User: How does a nanobody cover a site that mixes aromatic and aliphatic side chains with charged ones, spread over helices, strands and loops? The target is a HopJ type III effector protein from Sphingobacterium.

Target sequence: MKESELRTLLQAEVFQFSDVLDLVEREYTYIPTAFKNGAIENGKDENQGSARVLFLGYLHGLSKEDTLRLFGEYYVSVLNSPSGTDHQNIRQFIRYGWSAVSFEGDVLLEK

Starting nanobody: QVQLVESGGGLVQAGGSLRLSCAASGRLSRNAIMGWFRQAPGKEREFVAVVFLRTGNADYAHSVKGRFTISRDNAKNTVYLQMNSLKPEDTAVYYCAVRLPPGGLVGFQYWGQGTQVTVSS

Structure prediction before any mutation:
Amino acid sequence: MKESELRTLLQAEVFQFSDVLDLVEREYTYIPTAFKNGAIENGKDENQGSARVLFLGYLHGLSKEDTLRLFGEYYVSVLNSPSGTDHQNIRQFIRYGWSAVSFEGDVLLEK
Amino acid sequence: QVQLVESGGGLVQAGGSLRLSCAASGRLSRNAIMGWFRQAPGKEREFVAVVFLRTGNADYAHSVKGRFTISRDNAKNTVYLQMNSLKPEDTAVYYCAVRLPPGGLVGFQYWGQGTQVTVSS
């Protein structure tokens, strides 16, 4: 089941961002969608890896922490560089969490 | 259509506690997110806490983390905000709000009328 695969992934000690995108591709139809996250407004052609991760977390009611882990190595990179300016969608989600995330439509539809 | 009714506000001394309740009328999707916001006079409304109704997972503003706890009782269509170690800067009107899926999760769509919390020094 789709929730079981996501739960299994989150229980793994290490996984990569590509593992999450592969799960999404297998289990969902992806629709490029504009979204807001913290102070960042993302168009439908911008940061669509973040759109997929954040929407997946929303669909499954995941905690802020579990959703952040779905960014894989990029979340680890942000944690190791707290003063950095890269990966702004990750940094914004760390700061503001779910209260500041919105989507203009459904990014993912179940197959 | 969802209507939200807050209760539990009042006057309390600094260091004290209050518990706010928000009862929702009507049927809520299990995928709804409910939350608390607050607005002090002359300031913009600010986020306090949210909870996913499906999972019970919660998220908090930094200024209240460790002092406030949001929880839900799906059988009663109610969320609570337990506020401990209250400070004068917590004085505000507290609003309950709900975000309903699907089709463009553009923010919180339904709001209560608010309940006043006043923390005296």

Reply: Burying oily surface is favorable, but any polar group stripped of water needs a new partner, so shape and hydrogen bonding must fit together. All structures and binding effects here come from prediction, not measurement. Numbering runs sequentially along each chain, without an antibody scheme. Each variant is compared with the reference, the best design so far.

User: What happens with leucine 105 to isoleucine and valine 106 to isoleucine, in CDR3?

Reply: The prediction is about level. Binder Leu105 rests against target Tyr58 and shares a backbone hydrogen bond with target Phe103. Both isoleucines only graze target Ser102 and Phe103, as binder Val106 does. The contacts don't explain why the loss costs so little. The starting design remains the reference.

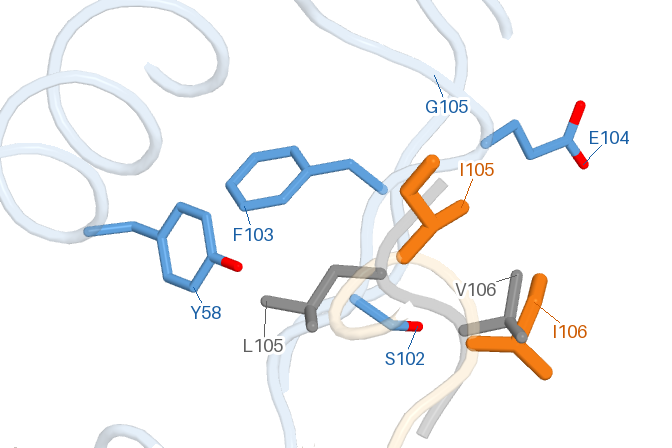
Leucine 105 and valine 106 to isoleucine near target Tyr58, Ser102 and Phe103, with old side chains gray, new ones orange and target residues blue. In every panel, a dashed line is a polar contact in that particular model; the text counts only contacts that most of the models share.

User: And aspartate 59 to histidine in CDR2, with leucine 105 to glycine?

Reply: This variant comes out far behind in the prediction, with no reliable placement on the target. Binder Asp59 normally hydrogen-bonds to the backbone of target Trp98. Histidine may mimic that carboxylate poorly, while glycine removes the leucine's packing surface; either could be responsible.

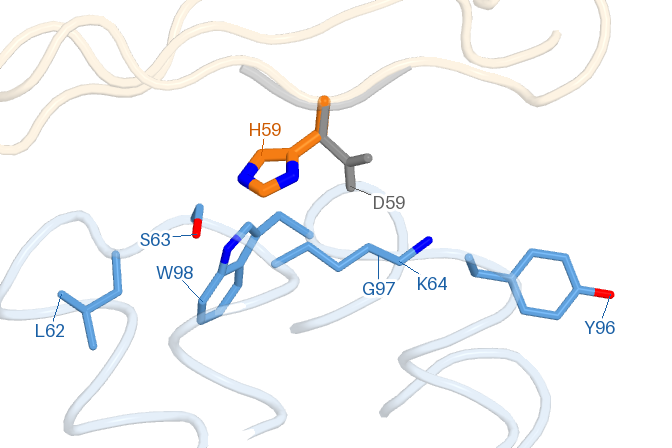
Aspartate 59 to histidine, overlaid on the reference pose, near target Lys64 and Trp98.

User: What about arginine 54 to tyrosine, in CDR2?

Reply: It comes out even in the prediction and is not kept. Binder Arg54 forms a salt bridge with target Glu3 and hydrogen-bonds to the backbone of target Leu59. Tyrosine makes no lasting contact, though binder Asp59 gains packing against target Lys64. The salt bridge seems dispensable, perhaps because water competes for both charges.

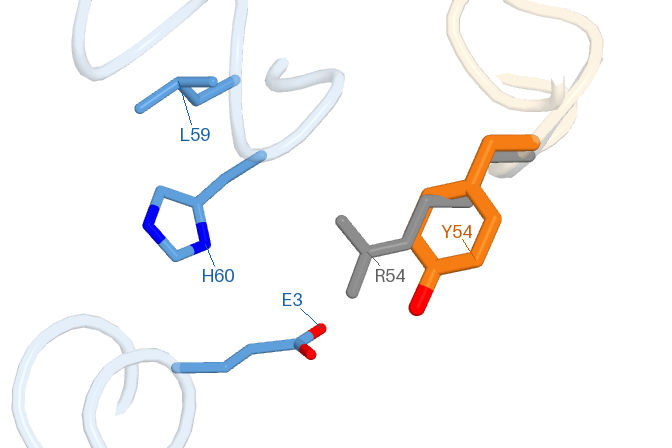
Arginine 54 to tyrosine beside target Glu3, Leu59 and His60.

User: How does asparagine 57 to serine fare, in the same loop?

Reply: The prediction puts it far behind, and the docking becomes uncertain. Binder Asn57 hydrogen-bonds to the backbone of target Gly61 and lies against target Ser63. Serine is polar too, but probably too short to do both.

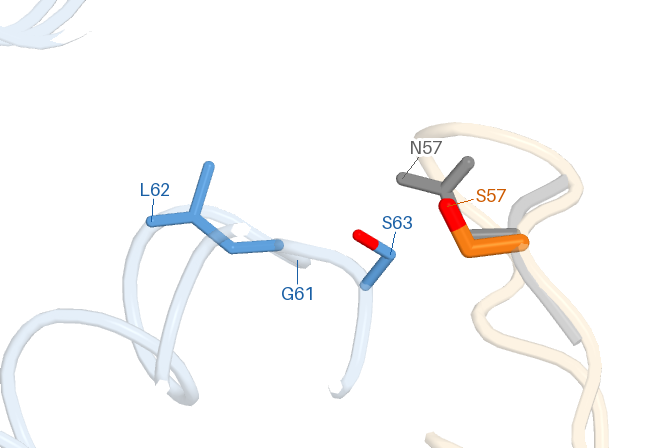
Asparagine 57 to serine beside target Gly61, Leu62 and Ser63.

User: And asparagine 57 to tryptophan, with glycine 107 to serine in CDR3?

Reply: This pair comes out far behind in the prediction, without a dependable binding mode. An indole may not fit where the small amide meets target Gly61. Binder Gly107 only brushes target Ser102, but its mutation could disturb the loop as well.

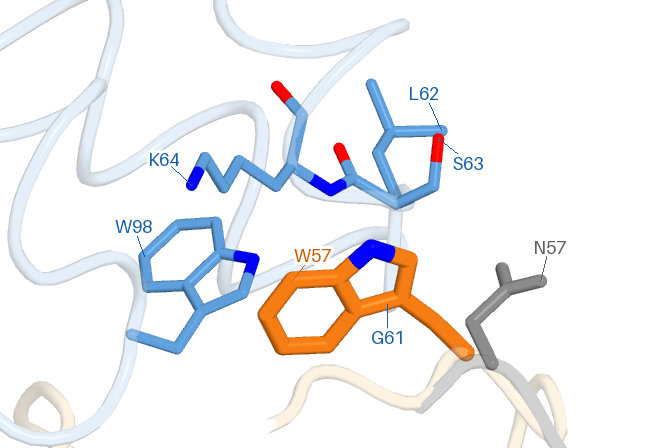
Asparagine 57 to tryptophan, overlaid on the reference pose, near target Gly61 and Ser63.

User: What about isoleucine 33 to methionine in CDR1, with glycine 103 to tyrosine in CDR3?

Reply: The variant comes out ahead in the prediction and becomes the reference. Binder Met33 keeps the isoleucine's contact with target Tyr58 and adds target Trp98. Where binder Gly103 merely skims target Gly105 and Asp106, the tyrosine lies against target Phe55, Leu59 and Asp106. Both mutations plausibly bury more hydrophobic surface, so neither gets sole credit.

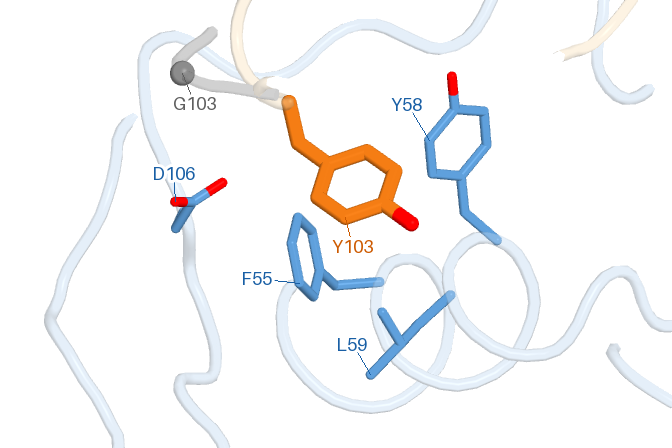
Glycine 103 to tyrosine among target Phe55, Tyr58, Leu59 and Asp106.

User: What do valine 50 to tyrosine and phenylalanine 52 to leucine do in CDR2?

Reply: They come out far behind in the prediction, leaving the complex poorly defined. Binder Phe52 nestles against target Tyr58, Gly61 and Trp98, and leucine lacks its broad, flat face. Binder Val50 hardly reaches target Trp98, yet a tyrosine there might crowd the interface.

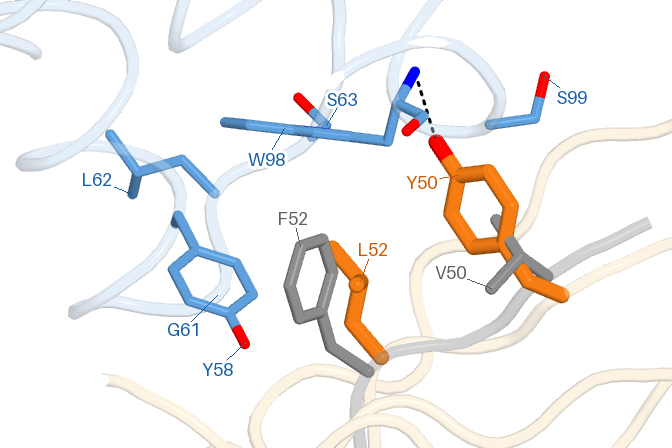
Valine 50 to tyrosine and phenylalanine 52 to leucine near target Tyr58, Gly61 and Trp98.

User: And methionine 33 to leucine with phenylalanine 52 to serine?

Reply: In the prediction this falls far behind, and no trustworthy arrangement emerges. Both original side chains cover target Tyr58 and Trp98. Leucine stays hydrophobic while serine gives up the ring, making serine the likelier cause, though the pair cannot prove it.

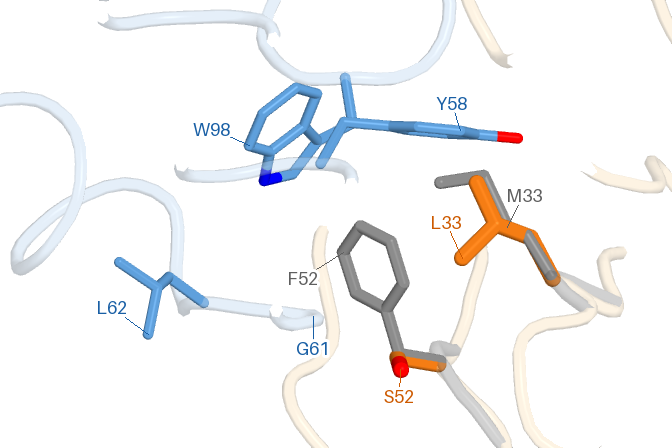
Methionine 33 to leucine and phenylalanine 52 to serine, overlaid on the reference pose, near target Tyr58 and Trp98.

User: How about phenylalanine 52 to glycine with asparagine 57 to aspartate?

Reply: Far behind is where the prediction places it, with its orientation unresolved. Glycine removes the ring from target Tyr58 and Trp98. Binder Asn57, which in this reference also touches target Leu62, becomes a carboxylate that cannot donate a hydrogen bond to the target Gly61 backbone. Both losses may matter.

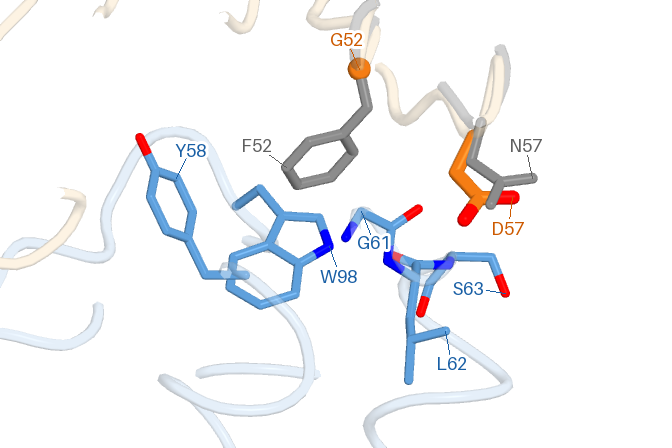
Phenylalanine 52 to glycine and asparagine 57 to aspartate, overlaid on the reference pose, near target Gly61 and Trp98.

User: What happens with tyrosine 103 to phenylalanine?

Reply: The two come out about equal in the prediction, so tyrosine stays. The binder's ring trades contacts with target Phe55, Leu59 and Asp106 for target Tyr58 and Phe103. The hydroxyl appears optional, with either ring finding hydrophobic partners.

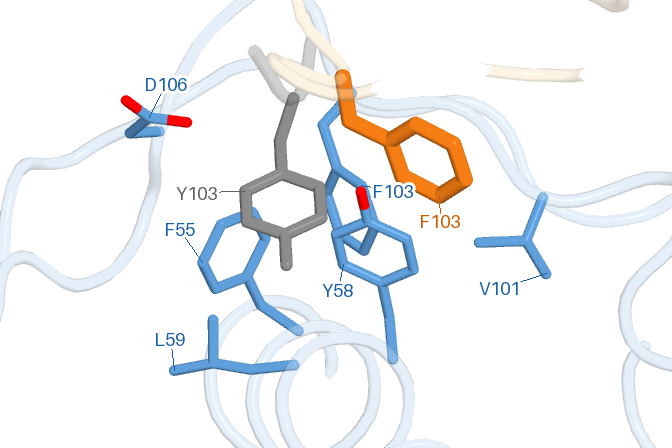
Tyrosine 103 to phenylalanine among target Phe55, Tyr58, Leu59 and Phe103.

User: And arginine 99 to glutamine, in CDR3?

Reply: Glutamine comes out ahead in the prediction and joins the reference. Binder Arg99 packs against and hydrogen-bonds to target Tyr58, and also bonds to the backbone of target Val101. Glutamine retains only that last bond. However, binder Leu105 gains a hydrogen bond from its backbone to target Ser102, plus packing against target Phe103 and Glu104. The smaller, neutral side chain may let CDR3 settle closer to that strand.

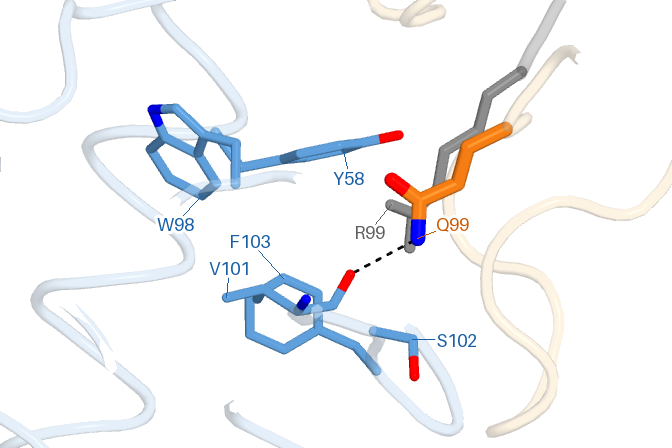
Arginine 99 to glutamine near target Tyr58, Val101, Ser102 and Phe103.

User: What about asparagine 57 to arginine with glutamine 99 to phenylalanine?

Reply: The prediction leaves this variant far behind and cannot place it convincingly. Both amides bond to target backbone, at Gly61 and Val101 respectively. Arginine is probably too long for the first role, and phenylalanine has no polar group for the second.

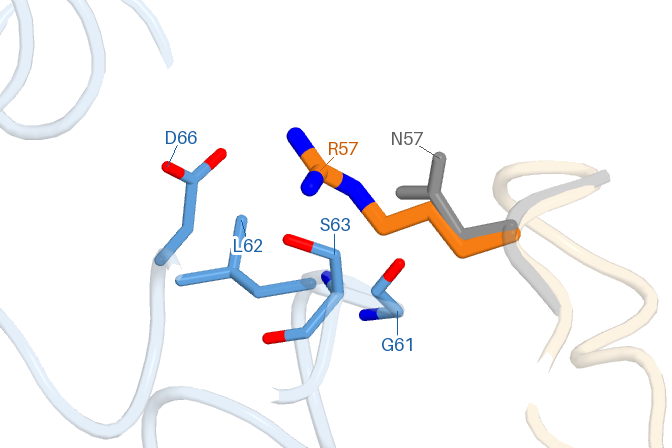
Asparagine 57 to arginine, overlaid on the reference pose, near target Gly61, Leu62 and Ser63.

User: How does threonine 55 to histidine fare, in CDR2?

Reply: It comes out far behind in the prediction, with no settled pose. Binder Thr55 sits against target Gly61 and hydrogen-bonds to its backbone. Glycine allows a close approach, and a bulky imidazole probably cannot reproduce the hydroxyl's geometry there.

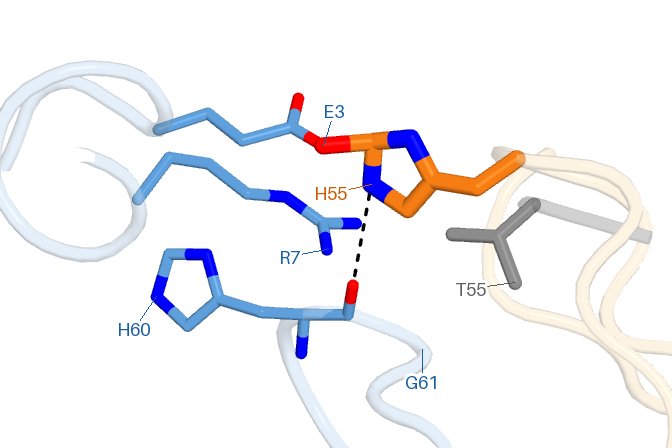
Threonine 55 to histidine near target His60 and Gly61.

User: And methionine 33 back to isoleucine, with leucine 100 to glutamine in CDR3?

Reply: Together they come out ahead in the prediction and form the new reference. Binder Ile33 covers target Tyr58 and Trp98, so methionine is not required for that. Binder Gln100, like the leucine, only skims target Tyr58. Nearby, binder Gln99 gains packing against that tyrosine and bonds to it through its own backbone, while binder Tyr103 picks up target Asp106. The benefit may be indirect, through loop positioning, and cannot be assigned to either mutation.

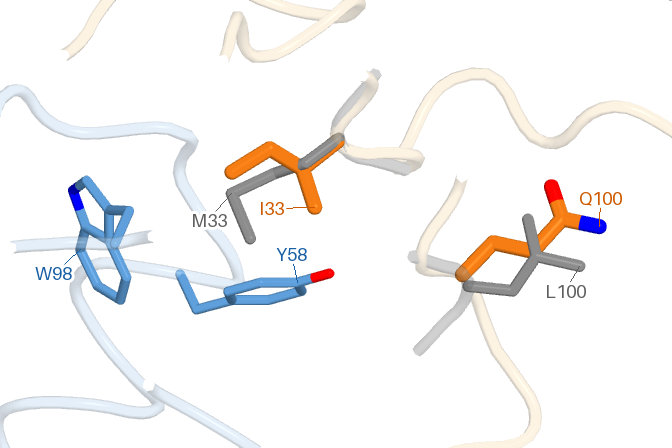
Methionine 33 to isoleucine and leucine 100 to glutamine near target Tyr58 and Trp98.

User: What about asparagine 31 to aspartate in CDR1, with tyrosine 103 to arginine?

Reply: This one lands far behind in the prediction. Binder position 31 stays marginal to target Tyr58. Binder Arg103 forms a salt bridge with target Asp106 and keeps target Phe55 and Gly105, but loses the ring's contact with target Tyr58. Binder Ile33 and Asp59 lose target Trp98, and binder Asn57 loses target Leu62. New contacts from binder Arg54 to target His60 and binder Asp59 to the target Lys64 backbone apparently don't compensate. Either mutation could drive this shift.

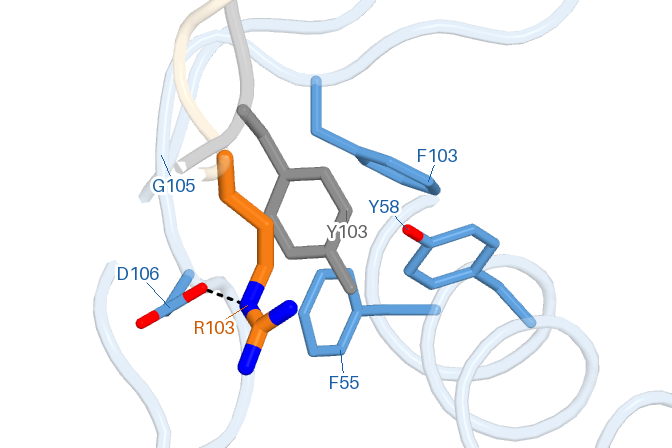
Tyrosine 103 to arginine among target Phe55, Tyr58, Gly105 and Asp106.

User: What does phenylalanine 52 to serine do alone?

Reply: It comes out behind in the prediction, though less drastically than the earlier pair containing it. Serine retains target Gly61 but loses target Tyr58 and Trp98. Binder Arg54 gains target His60, but binder Asn57 loses target Leu62, and the hydrogen bonds from binder Asp59 to target Trp98 and binder Gln99 to target Tyr58 disappear. The ring seems to brace its neighbors as well as bury surface.

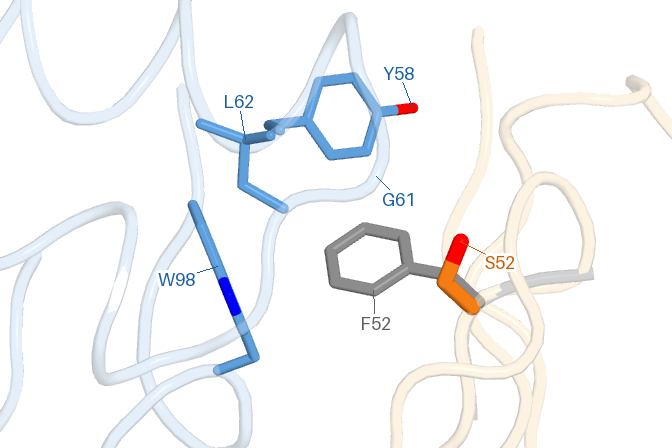
Phenylalanine 52 to serine near target Tyr58, Gly61 and Trp98.

User: And asparagine 57 to glutamine with aspartate 59 to tyrosine?

Reply: The variant comes out far behind in the prediction, its position on the target doubtful. Glutamine keeps the amide, but its extra carbon may misalign it with target Gly61. Tyrosine puts a large ring where binder Asp59 lies against target Lys64 and bonds to the target Trp98 backbone. Their effects cannot be separated.

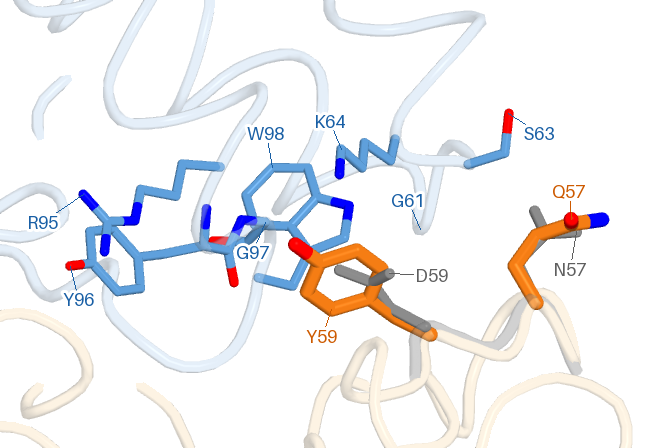
Asparagine 57 to glutamine and aspartate 59 to tyrosine, overlaid on the reference pose, near target Gly61, Lys64 and Trp98.

User: How about alanine 58 to threonine in CDR2, with leucine 105 to proline?

Reply: The prediction has it trailing far behind. Neither residue at binder position 58 engages the target consistently. Proline keeps the backbone bond to target Ser102 but gives up the leucine's packing against target Phe35, Lys36, Phe103 and Glu104. Binder Ile33 and Asp59 also lose target Trp98, and binder Asn57 loses target Leu62. Proline's short, rigid ring is the more obvious suspect, although threonine may contribute.

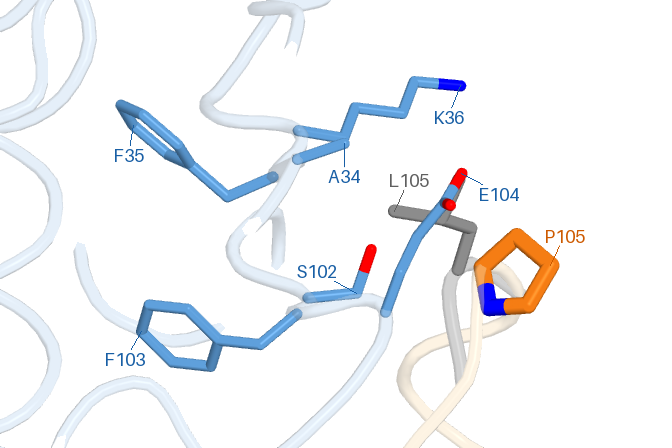
Leucine 105 to proline near target Phe35, Lys36, Ser102 and Phe103.

User: And glycine 104 to asparagine with phenylalanine 108 to methionine, both in CDR3?

Reply: They come out far behind in the prediction. Binder Gly104 shares a backbone hydrogen bond with target Phe103, whereas asparagine only brushes target Glu104 and Gly105. Methionine fails to keep binder Phe108's contact with target Ser99. Binder Ile33 also loses target Trp98, and binder Asn57 loses target Leu62. Glycine's flexibility, the ring's packing, or both may hold CDR3 in place.

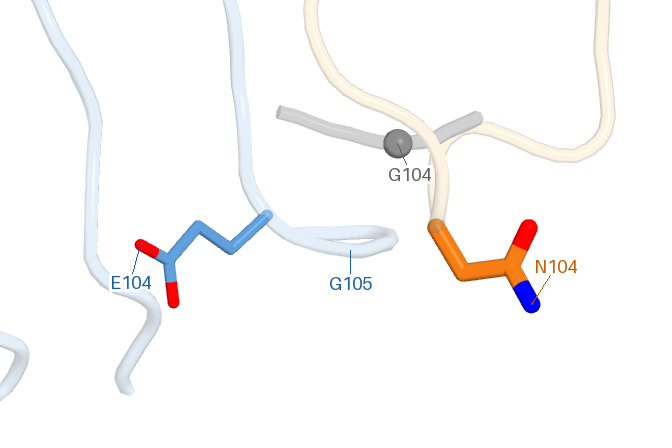
Glycine 104 to asparagine near target Glu104 and Gly105, with the old binder overlaid on the new pose.

User: Which design is best overall?

Reply: The current reference, which comes out far ahead of the start in the prediction, with a confidently modelled interface. It carries arginine 99 to glutamine, leucine 100 to glutamine and glycine 103 to tyrosine; position 33 is isoleucine again.

Final nanobody: QVQLVESGGGLVQAGGSLRLSCAASGRLSRNAIMGWFRQAPGKEREFVAVVFLRTGNADYAHSVKGRFTISRDNAKNTVYLQMNSLKPEDTAVYYCAVQQPPYGLVGFQYWGQGTQVTVSS

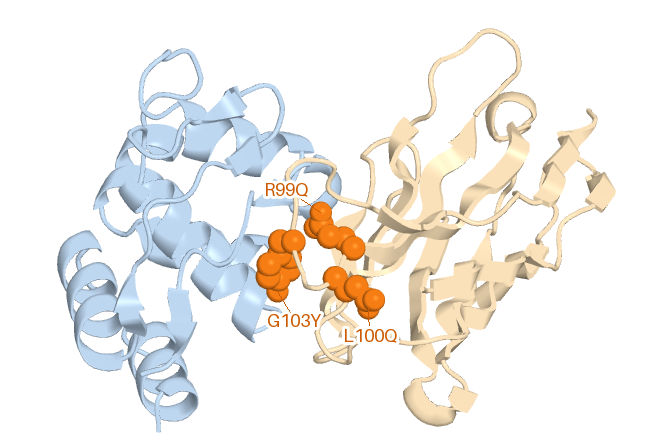
The whole final complex, with the target pale blue, the binder pale orange and side chains that differ from the start as orange spheres.

User: So what does this target want from a binder?

Reply: The predictions favor hydrophobic cover over its aromatic residues, bordered by closely fitted hydrogen bonds to its backbone. Binder Phe52 and Ile33 cover target Tyr58 and Trp98, while an aromatic ring at binder position 103, tyrosine or phenylalanine, extends that cover.

Compact polar side chains suit the backbone: binder Thr55 and Asn57 at target Gly61, and binder Gln99 at target Val101. Binder Asp59, Gly104, Leu105 and Phe108 also look worth keeping, though they change only in paired mutations, and a variant with isoleucine at 105 holds level.

The predictions disfavor removing the ring at binder position 52, putting histidine at 55, or replacing Asn57. Salt bridges look like a poor priority: the one to target Glu3 can go at little predicted cost, and one to target Asp106 does not rescue a variant that loses aromatic packing.